Researcher: The target is a CENP-V/GFA domain-containing protein from Gammaproteobacteria, possibly just one domain of it, and the binder is an 85-residue minibinder.

Target sequence: MNTGSCLCGKVTYQIKGALGDVRYCYCETCRKASGSAFSANAKIPQQHFTLLRGWESLSRYESRPGKYRYFCSCCGSPIYVTVREEPDLVRVRLGGLNFEPETAITAHMWVDEKPLWHVIHDDPPQYPDVYDGSLD

Starting binder sequence: DDVTILELPSNITNAEELKAALEKKINVDFEAKEEQESVENFSEFPVAGVFTKDGKKYEAFALGWSRTKDGKTETFNQGVVHEIK

Predicted complex (target, then binder):
């Protein structure tokens, strides 16, 4: 029921339960990986994320040791991120969701790296730098 | 959608065990591509393959990992199978 997919549809997945804590990350790596001023992410338990189709079309980029950014090799859509130190969590990129989550954004991370052409207009907390270098 | 989520045994710690569990669950021996990445106290092992059963082609995929922390081993796996057109 709650599904997501890449742009070309080859990669599909299912999400169980609520997304919970949704964050925007403005760090340079997230901006370049998303092609945007930020990435929109939800960190969920791995047992709530099931890859349904398209493992053969998933590629990954290791942006730092043990941090893997998965994307569709056919269309380039970012899908999710894993961090080896937290193997029980999956960081889902919200752009691929085929449903409207009931979750509002809870924080803006790495605002010191936010590009000047983007302006934050909402009220959730803004964090200027790294509080946890293993996340995001 | 024609994807079946498989329930596989817990306490699987490597690609060979995951492949064997997958083959037993689908009741077919098949050629699976196994990958295993191991660092201290952590292993990750996706297993994927294609098989034919009753004249139809299928793809199966399972992901597993294990982590040992303070002498205690945690494991996780998920498997799926679907027909290929």
């Amino acid at each position: 029921m709650n599904t997501g997919s890449c742009l070309c549809g080859k990669v599909t997945y299912q999400i169980k339960g609520a997304l919970g804590d949704v964050r925007y990350c403005y760090c340079e790596t997230c901006r370049k990986a998303s092609g945007s001023a930020f990435s929109a992410n939800a960190k969920i338990p791995q047992q709530h994320f099931t890859l349904l189709r398209g493992w053969e079309s998933l590629s990954r980029y290791e942006s730092r040791p043990g941090k893997y950014r998965y994307f569709c090799s056919c269309c380039g859509s970012p899908i999710y991120v894993t961090v080896r130190e937290e193997p029980d969590l999956v960081r889902v990129r919200l752009g691929g969701l085929n449903f409207e989550p009931e979750t509002a954004i809870t924080a803006h991370m790495w605002v010191d790296e936010k590009p000047l052409w983007h302006v934050i207009h909402d009220d959730p907390p803004q964090y200027p730098d790294v509080y946890d270098g293993s996340l995001d | 959608d024609d994807v079946t989520i498989l329930e596989l045994p817990s306490n699987i710690t490597n690609a060979e065990e995951l492949k064997a569990a997958l083959e037993k669950k689908i009741n077919v021996d098949f050629e699976a591509k196994e990958e295993q990445e191991s660092v201290e106290n952590f292993s990750e092992f996706p297993v994927a393959g294609v098989f034919t059963k009753d004249g139809k082609k299928y793809e199966a995929f399972a992901l597993g990992w294990s982590r040992t922390k303070d002498g205690k081993t945690e494991t996780f796996n998920q498997g799926v199978v679907h027909e290929i057109k």

What does the site look like?

Modeller: Target strands supply Thr50, Leu51, Leu52, Arg53 and Arg60, helices supply Gln46, Gln47, Trp55 and Glu56, and a loop supplies Arg84, Glu85, Pro87 and Asp88. The binder meets them with its strands and N-terminal loop. All structures and binding effects here are computed, not measured.

Researcher: I'm curious whether changing binder Trp65 to Asn leaves the target bound more firmly than the starting design does.

Modeller: No, far less firmly, by prediction. Trp65, on the third strand, lies against target Pro87 and Asp88 and hydrogen-bonds to Gln46 and the Pro87 backbone. With Asn, no reliable complex emerges. Asn can form hydrogen bonds, but probably lacks the reach and broad face of the tryptophan ring.

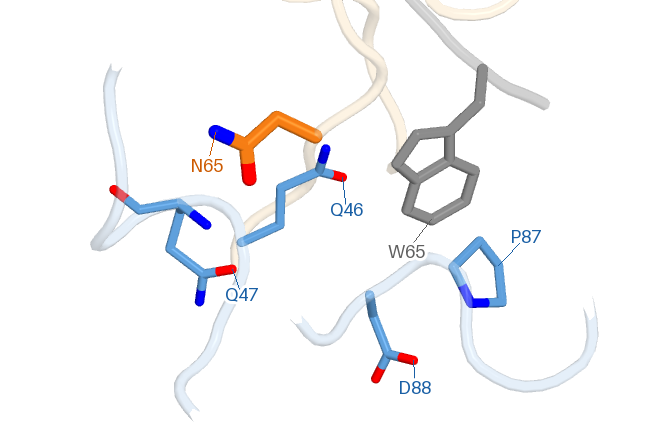
Trp65 to Asn, overlaid on the earlier design's pose near target Gln46, Gln47, Pro87 and Asp88, with the old side chain gray, the new one orange and target residues blue. Throughout, dashed lines are the polar contacts of just the one model drawn; the text counts only contacts that most of the models share.

Researcher: In what direction, if any, would binder Val3 to Leu move binding?

Modeller: Steeply downward, in the predictions. Either residue, in the N-terminal loop, rests on target Leu52 and Arg53. Elsewhere, binder Ile5 gains Leu52, Ala48 loses Trp55, and Gln78 trades its hydrogen bond to Thr50 for one to the Leu51 backbone. The longer side chain may shift the binder's seating, though these changes hardly explain so large a drop.

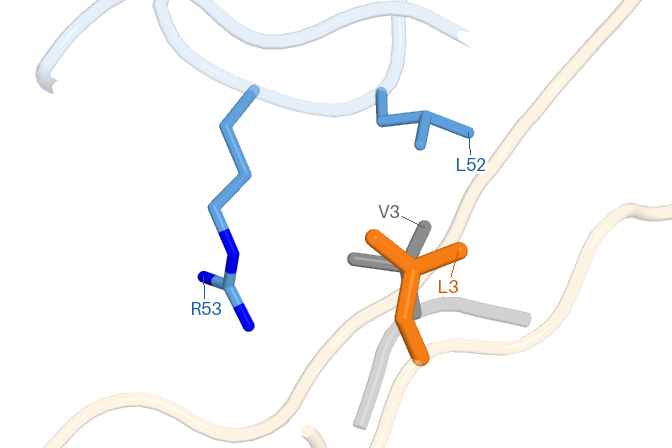
Val3 to Leu, with target Leu52 and Arg53.

Researcher: Does the binder Val39 to Glu variant represent an improvement?

Modeller: No; predicted binding is neither better nor worse. Val39, on the first strand, leans on target Arg84. Glu keeps that contact and adds a salt bridge, but binder Glu37 loses its own bridge to Arg84. The arginine seems merely to change partners, so we keep Val.

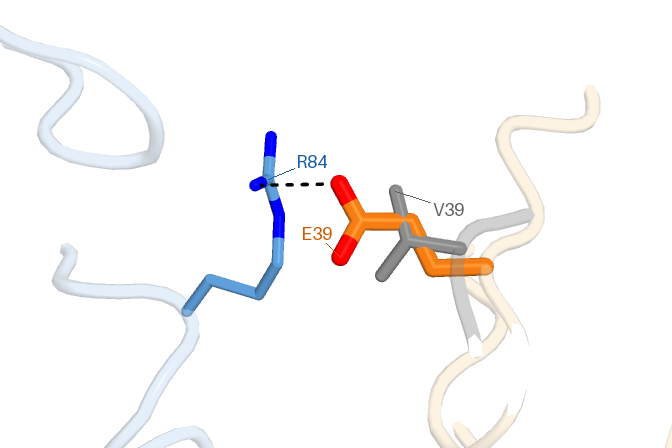
Val39 to Glu, with target Arg84.

Researcher: Would binder Trp65 to Met hold the target more firmly than the running best does?

Modeller: No, far less firmly, as modelled. The ring's contacts with target Gln46, Pro87 and Asp88 give way to an uncertain placement of the binder. Met is long and hydrophobic, but has neither a flat ring nor a side-chain hydrogen-bond donor, so greasiness alone appears insufficient.

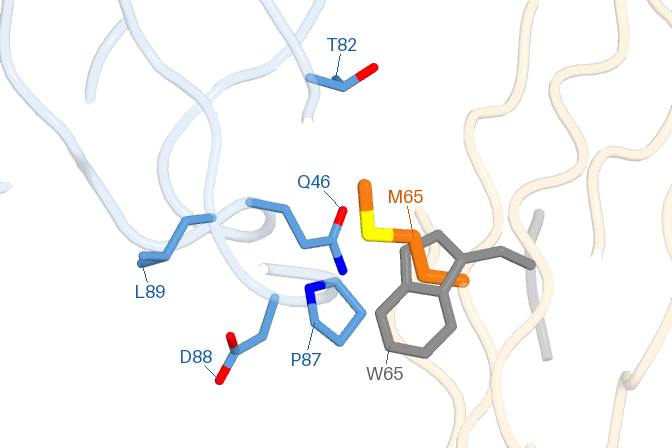
Trp65 to Met, with target Gln46, Thr82, Pro87, Asp88 and Leu89.

Researcher: Which way, if at all, would binder Phe42 to Leu move binding?

Modeller: Sharply downward, the predictions say. Phe42, on the second strand, sits against target Arg84 and Pro87, and the Leu variant has no dependable binding arrangement. Aromatic faces pair well with both arginine and proline, which may be what Leu cannot replace.

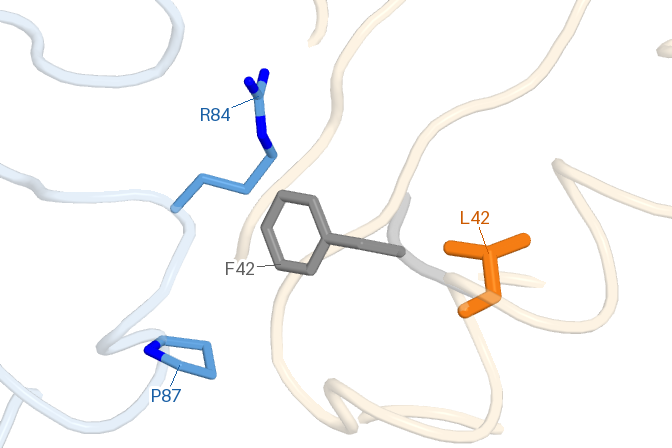
Phe42 to Leu, with target Arg84 and Pro87.

Researcher: Is binder Phe61 to Thr an improvement?

Modeller: No, a large predicted regression. Phe61, on the third strand, covers target Leu51 and Trp55. With Thr, the binder cannot be placed with any assurance. Thr suits strands, but it is small and polar and would probably leave that hydrophobic patch poorly covered.

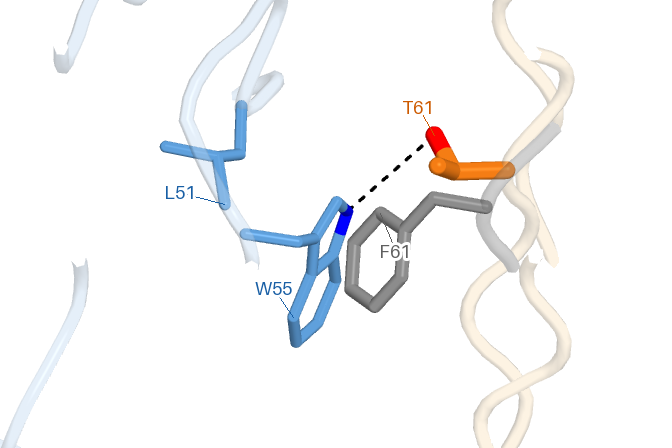
Phe61 to Thr, with target Leu51 and Trp55.

Researcher: I'd appreciate your insight on whether binder Val3 to Thr gives a firmer hold.

Modeller: No, the computed hold is much weaker. Val nestles against target Leu52 and Arg53, while Thr yields no trustworthy complex. Thr has nearly the same shape, with a hydroxyl replacing a methyl. Taken with the Leu result, this suggests the position needs to be both compact and nonpolar.

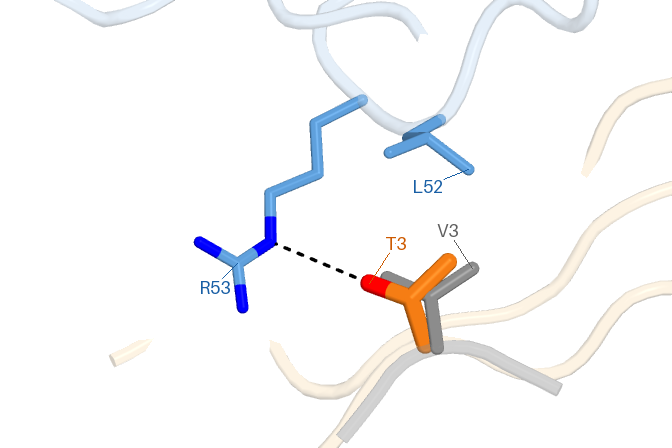
Val3 to Thr, with target Leu52 and Arg53.

Researcher: Where would binder Ile5 to Arg take binding?

Modeller: Nowhere; predicted binding stays about put. Ile5, in the N-terminal loop, touches target Thr50. Arg preserves that contact and hydrogen-bonds to Gln14 and Thr50, while binder Ala48 loses Trp55. Exposed hydrogen bonds compete with water and may add little here. Ile stays.

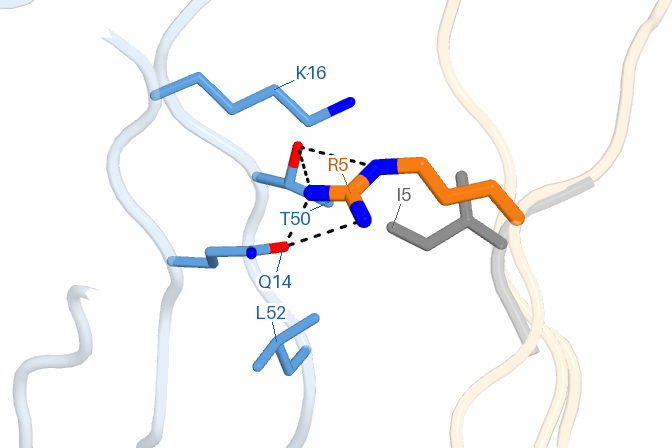
Ile5 to Arg, with target Gln14, Lys16, Thr50 and Leu52.

Researcher: Does binder Phe76 to Leu improve binding?

Modeller: No, it is predicted to be a major regression. Phe76, on the fourth strand, lies across target Gln46 and Gln47, and Leu leaves the docking unresolved. Glutamines are polar, but their flat amides and methylene groups can rest against a ring, and Leu probably offers too little surface.

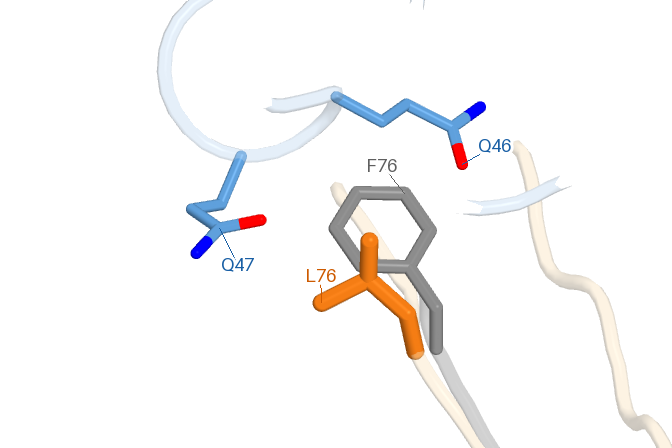
Phe76 to Leu, with target Gln46 and Gln47.

Researcher: Does binder Glu83 to Tyr leave the target more firmly bound?

Modeller: No, much less firmly, according to the modelling. Glu83, on the fourth strand, only grazes target Arg53, yet Tyr gives no credible complex. So slight a contact doesn't explain the loss. A negative charge near Arg53 may help, or the ring may disturb the binder itself.

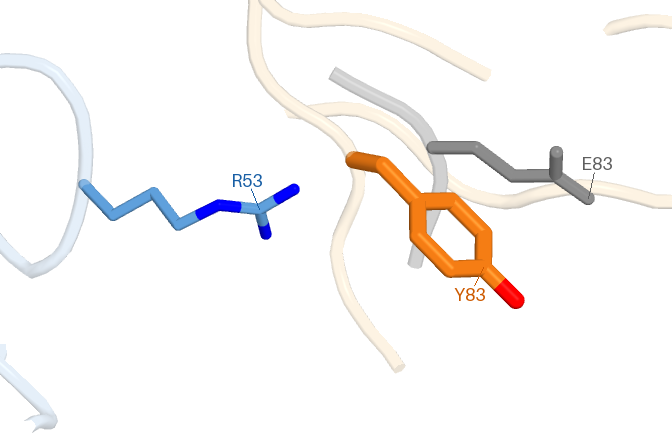
Glu83 to Tyr, overlaid on the earlier design's pose near target Arg53.

Researcher: In what direction, if any, does binder Arg67 to Glu push binding?

Modeller: Far downward, by prediction. Arg67, on the third strand, rests on target Pro87 and hydrogen-bonds to the Glu85 backbone. With Glu, the binder's position becomes uncertain. Glu is shorter, cannot donate that bond, and brings negative charge toward target Glu85 and Asp88, any of which could contribute.

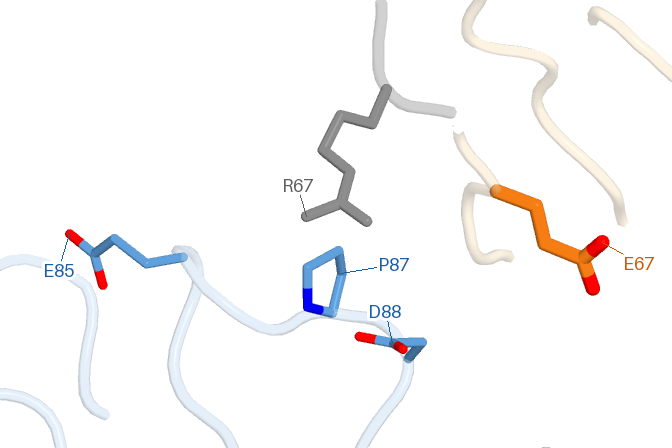
Arg67 to Glu, overlaid on the earlier design's pose near target Glu85, Pro87 and Asp88.

Researcher: Does the binder Glu34 to Leu variant represent an improvement?

Modeller: Yes, a predicted improvement, and it becomes the running best. Neither residue at this first-strand position makes lasting contact with the target, so the contacts offer no explanation. Leu may steady the strand, or removing a charge may help this acidic binder, but both are conjecture.

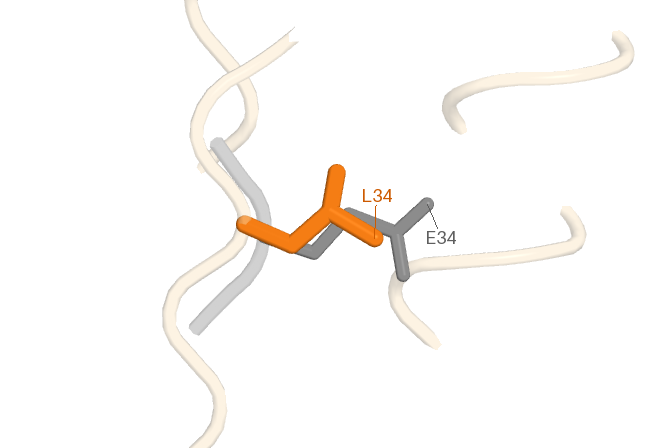
Glu34 to Leu, with no target residue close enough to draw.

Researcher: With Leu34 in place, I'm curious whether binder Leu63 to Asn grips more firmly.

Modeller: No, the expected grip is far weaker. Leu63 just brushes target Gln46, and Asn produces no convincing complex. The cause may be indirect: Leu63 lies between Phe61 and Trp65 on the same face of the third strand and may support them, while Asn is polar and less suited to strands.

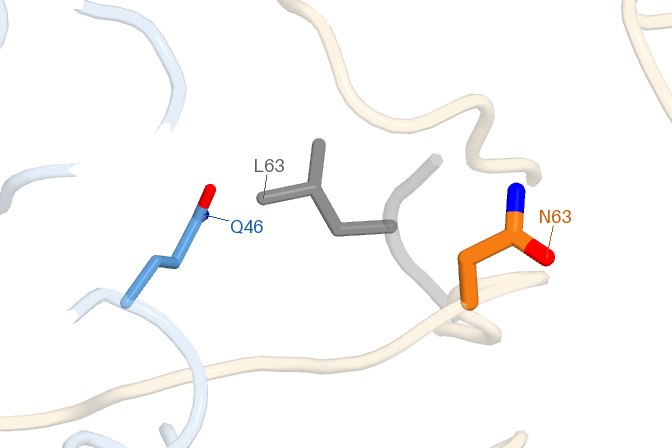
Leu63 to Asn, overlaid on the earlier design's pose near target Gln46.

Researcher: Which way, if any, would binder Ala48 to Tyr move binding?

Modeller: Upward, in the predictions, so Tyr48 joins Leu34 in the running best. In the Leu34 design, Ala48 on the second strand scarcely reaches target Trp55. Tyr lies against both Trp55 and Glu56. The ring probably fills space that a methyl group leaves open, extending the hydrophobic contact beside binder Phe61.

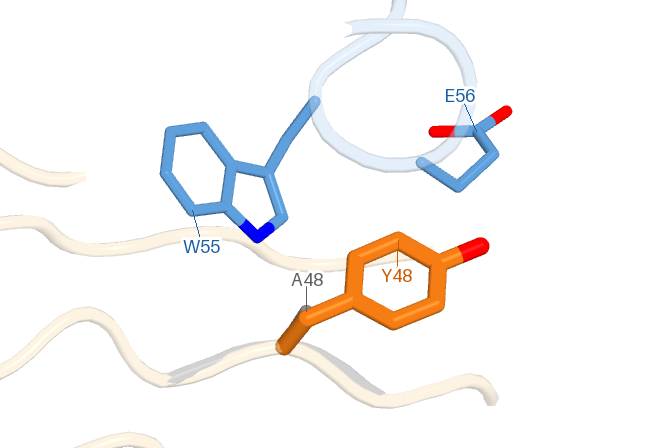
Ala48 to Tyr, with target Trp55 and Glu56.

Researcher: Is binder Lys25 to Glu an improvement on that?

Modeller: No; computed binding is essentially unchanged. Position 25 is in the binder's helix, and neither residue engages the target. That distance from the interface probably explains why even a charge reversal is tolerated. We keep Lys.

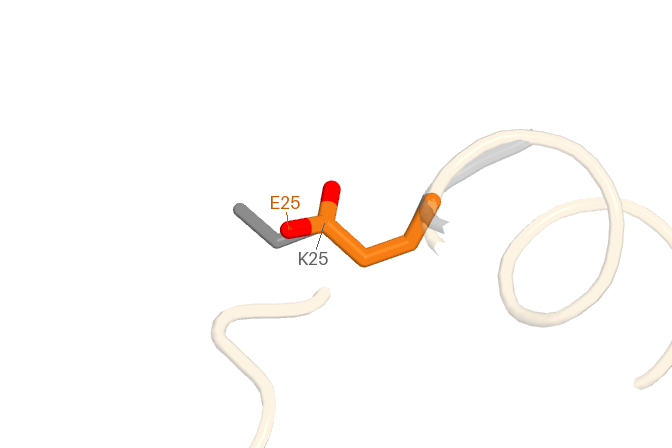
Lys25 to Glu, with no target residue close enough to draw.

Researcher: Would binder Thr68 to Ile leave the target bound more firmly?

Modeller: No, about as firmly, by prediction. Although it follows Arg67 on the third strand, neither Thr nor Ile holds a contact with the target. Neighbouring strand residues usually point opposite ways, and both these branched side chains suit strands, so the swap plausibly changes little. Thr remains.

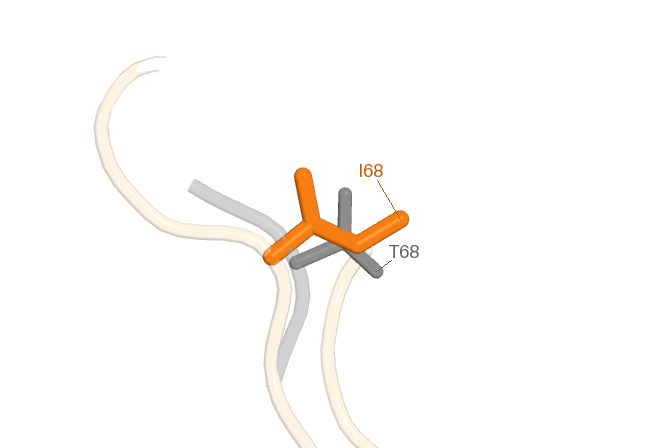
Thr68 to Ile, with no target residue close enough to draw.

Researcher: In what direction, if any, would binder Tyr48 to Phe shift binding?

Modeller: In neither; modelled binding holds roughly level. Phe meets target Trp55 and Glu56 just as Tyr does. This suggests that the gain over Ala comes from the ring, with the hydroxyl contributing little. Tyr is retained.

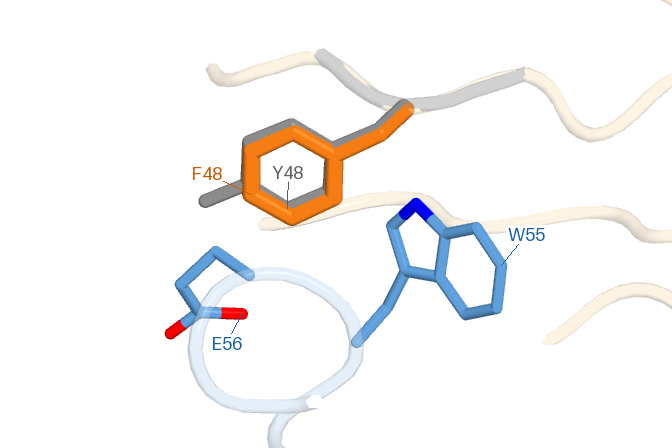
Tyr48 to Phe, with target Trp55 and Glu56.

Researcher: With Leu34 and Tyr48 present, does binder Trp65 to Met represent an improvement?

Modeller: No, a predicted regression. Met touches target Gln46, but loses tryptophan's hydrogen bonds and its contacts with Pro87 and Asp88. Binder Ile5 also loses Thr50, and Phe42 loses Arg84. The drop is milder than before and a complex is now discernible, perhaps because Leu34 and Tyr48 cushion the loss. Trp stays.

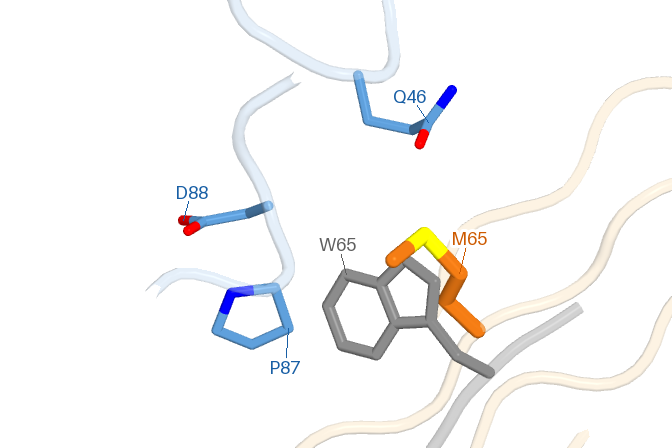
Trp65 to Met, with target Gln46, Pro87 and Asp88.

Researcher: Which design comes out best overall?

Modeller: The one carrying Glu34 to Leu and Ala48 to Tyr. It is predicted to bind far better than the start, with a confidently modelled interface.

Its sequence: DDVTILELPSNITNAEELKAALEKKINVDFEAKLEQESVENFSEFPVYGVFTKDGKKYEAFALGWSRTKDGKTETFNQGVVHEIK

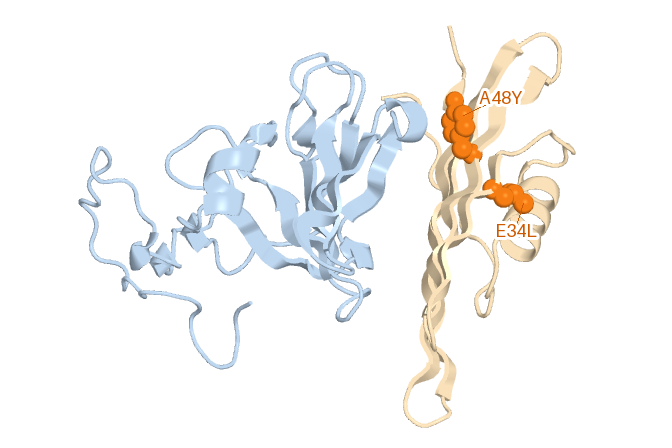
The whole final complex, with the target pale blue, the binder pale orange and the side chains that differ from the start as orange spheres.

Researcher: So what does this target want from a binder?

Modeller: The predictions favor aromatic rings across the binder's strands: Trp65 against target Gln46, Pro87 and Asp88; Phe42 against Arg84 and Pro87; Phe76 against Gln46 and Gln47; Phe61 against Leu51 and Trp55; and Tyr or Phe at 48 against Trp55 and Glu56. They also favor compact, nonpolar Val3 on target Leu52 and Arg53, and Arg67 by target Pro87. Binder Leu34, Leu63 and Glu83 are preferred despite little or no direct contact.

Around these, binder Asp1 and Asp2 form modelled salt bridges with target Arg53, as Glu37 and Glu44 do with Arg60, though no variant tests them. The added polar contacts at binder positions 5 and 39 bring no predicted gain, and positions 25 and 68 tolerate the swaps tried. The predictions argue against trading the rings for smaller, nonaromatic side chains, enlarging Val3 or making it polar, reversing the charge at 67, and assuming that a residue with little target contact is free to change.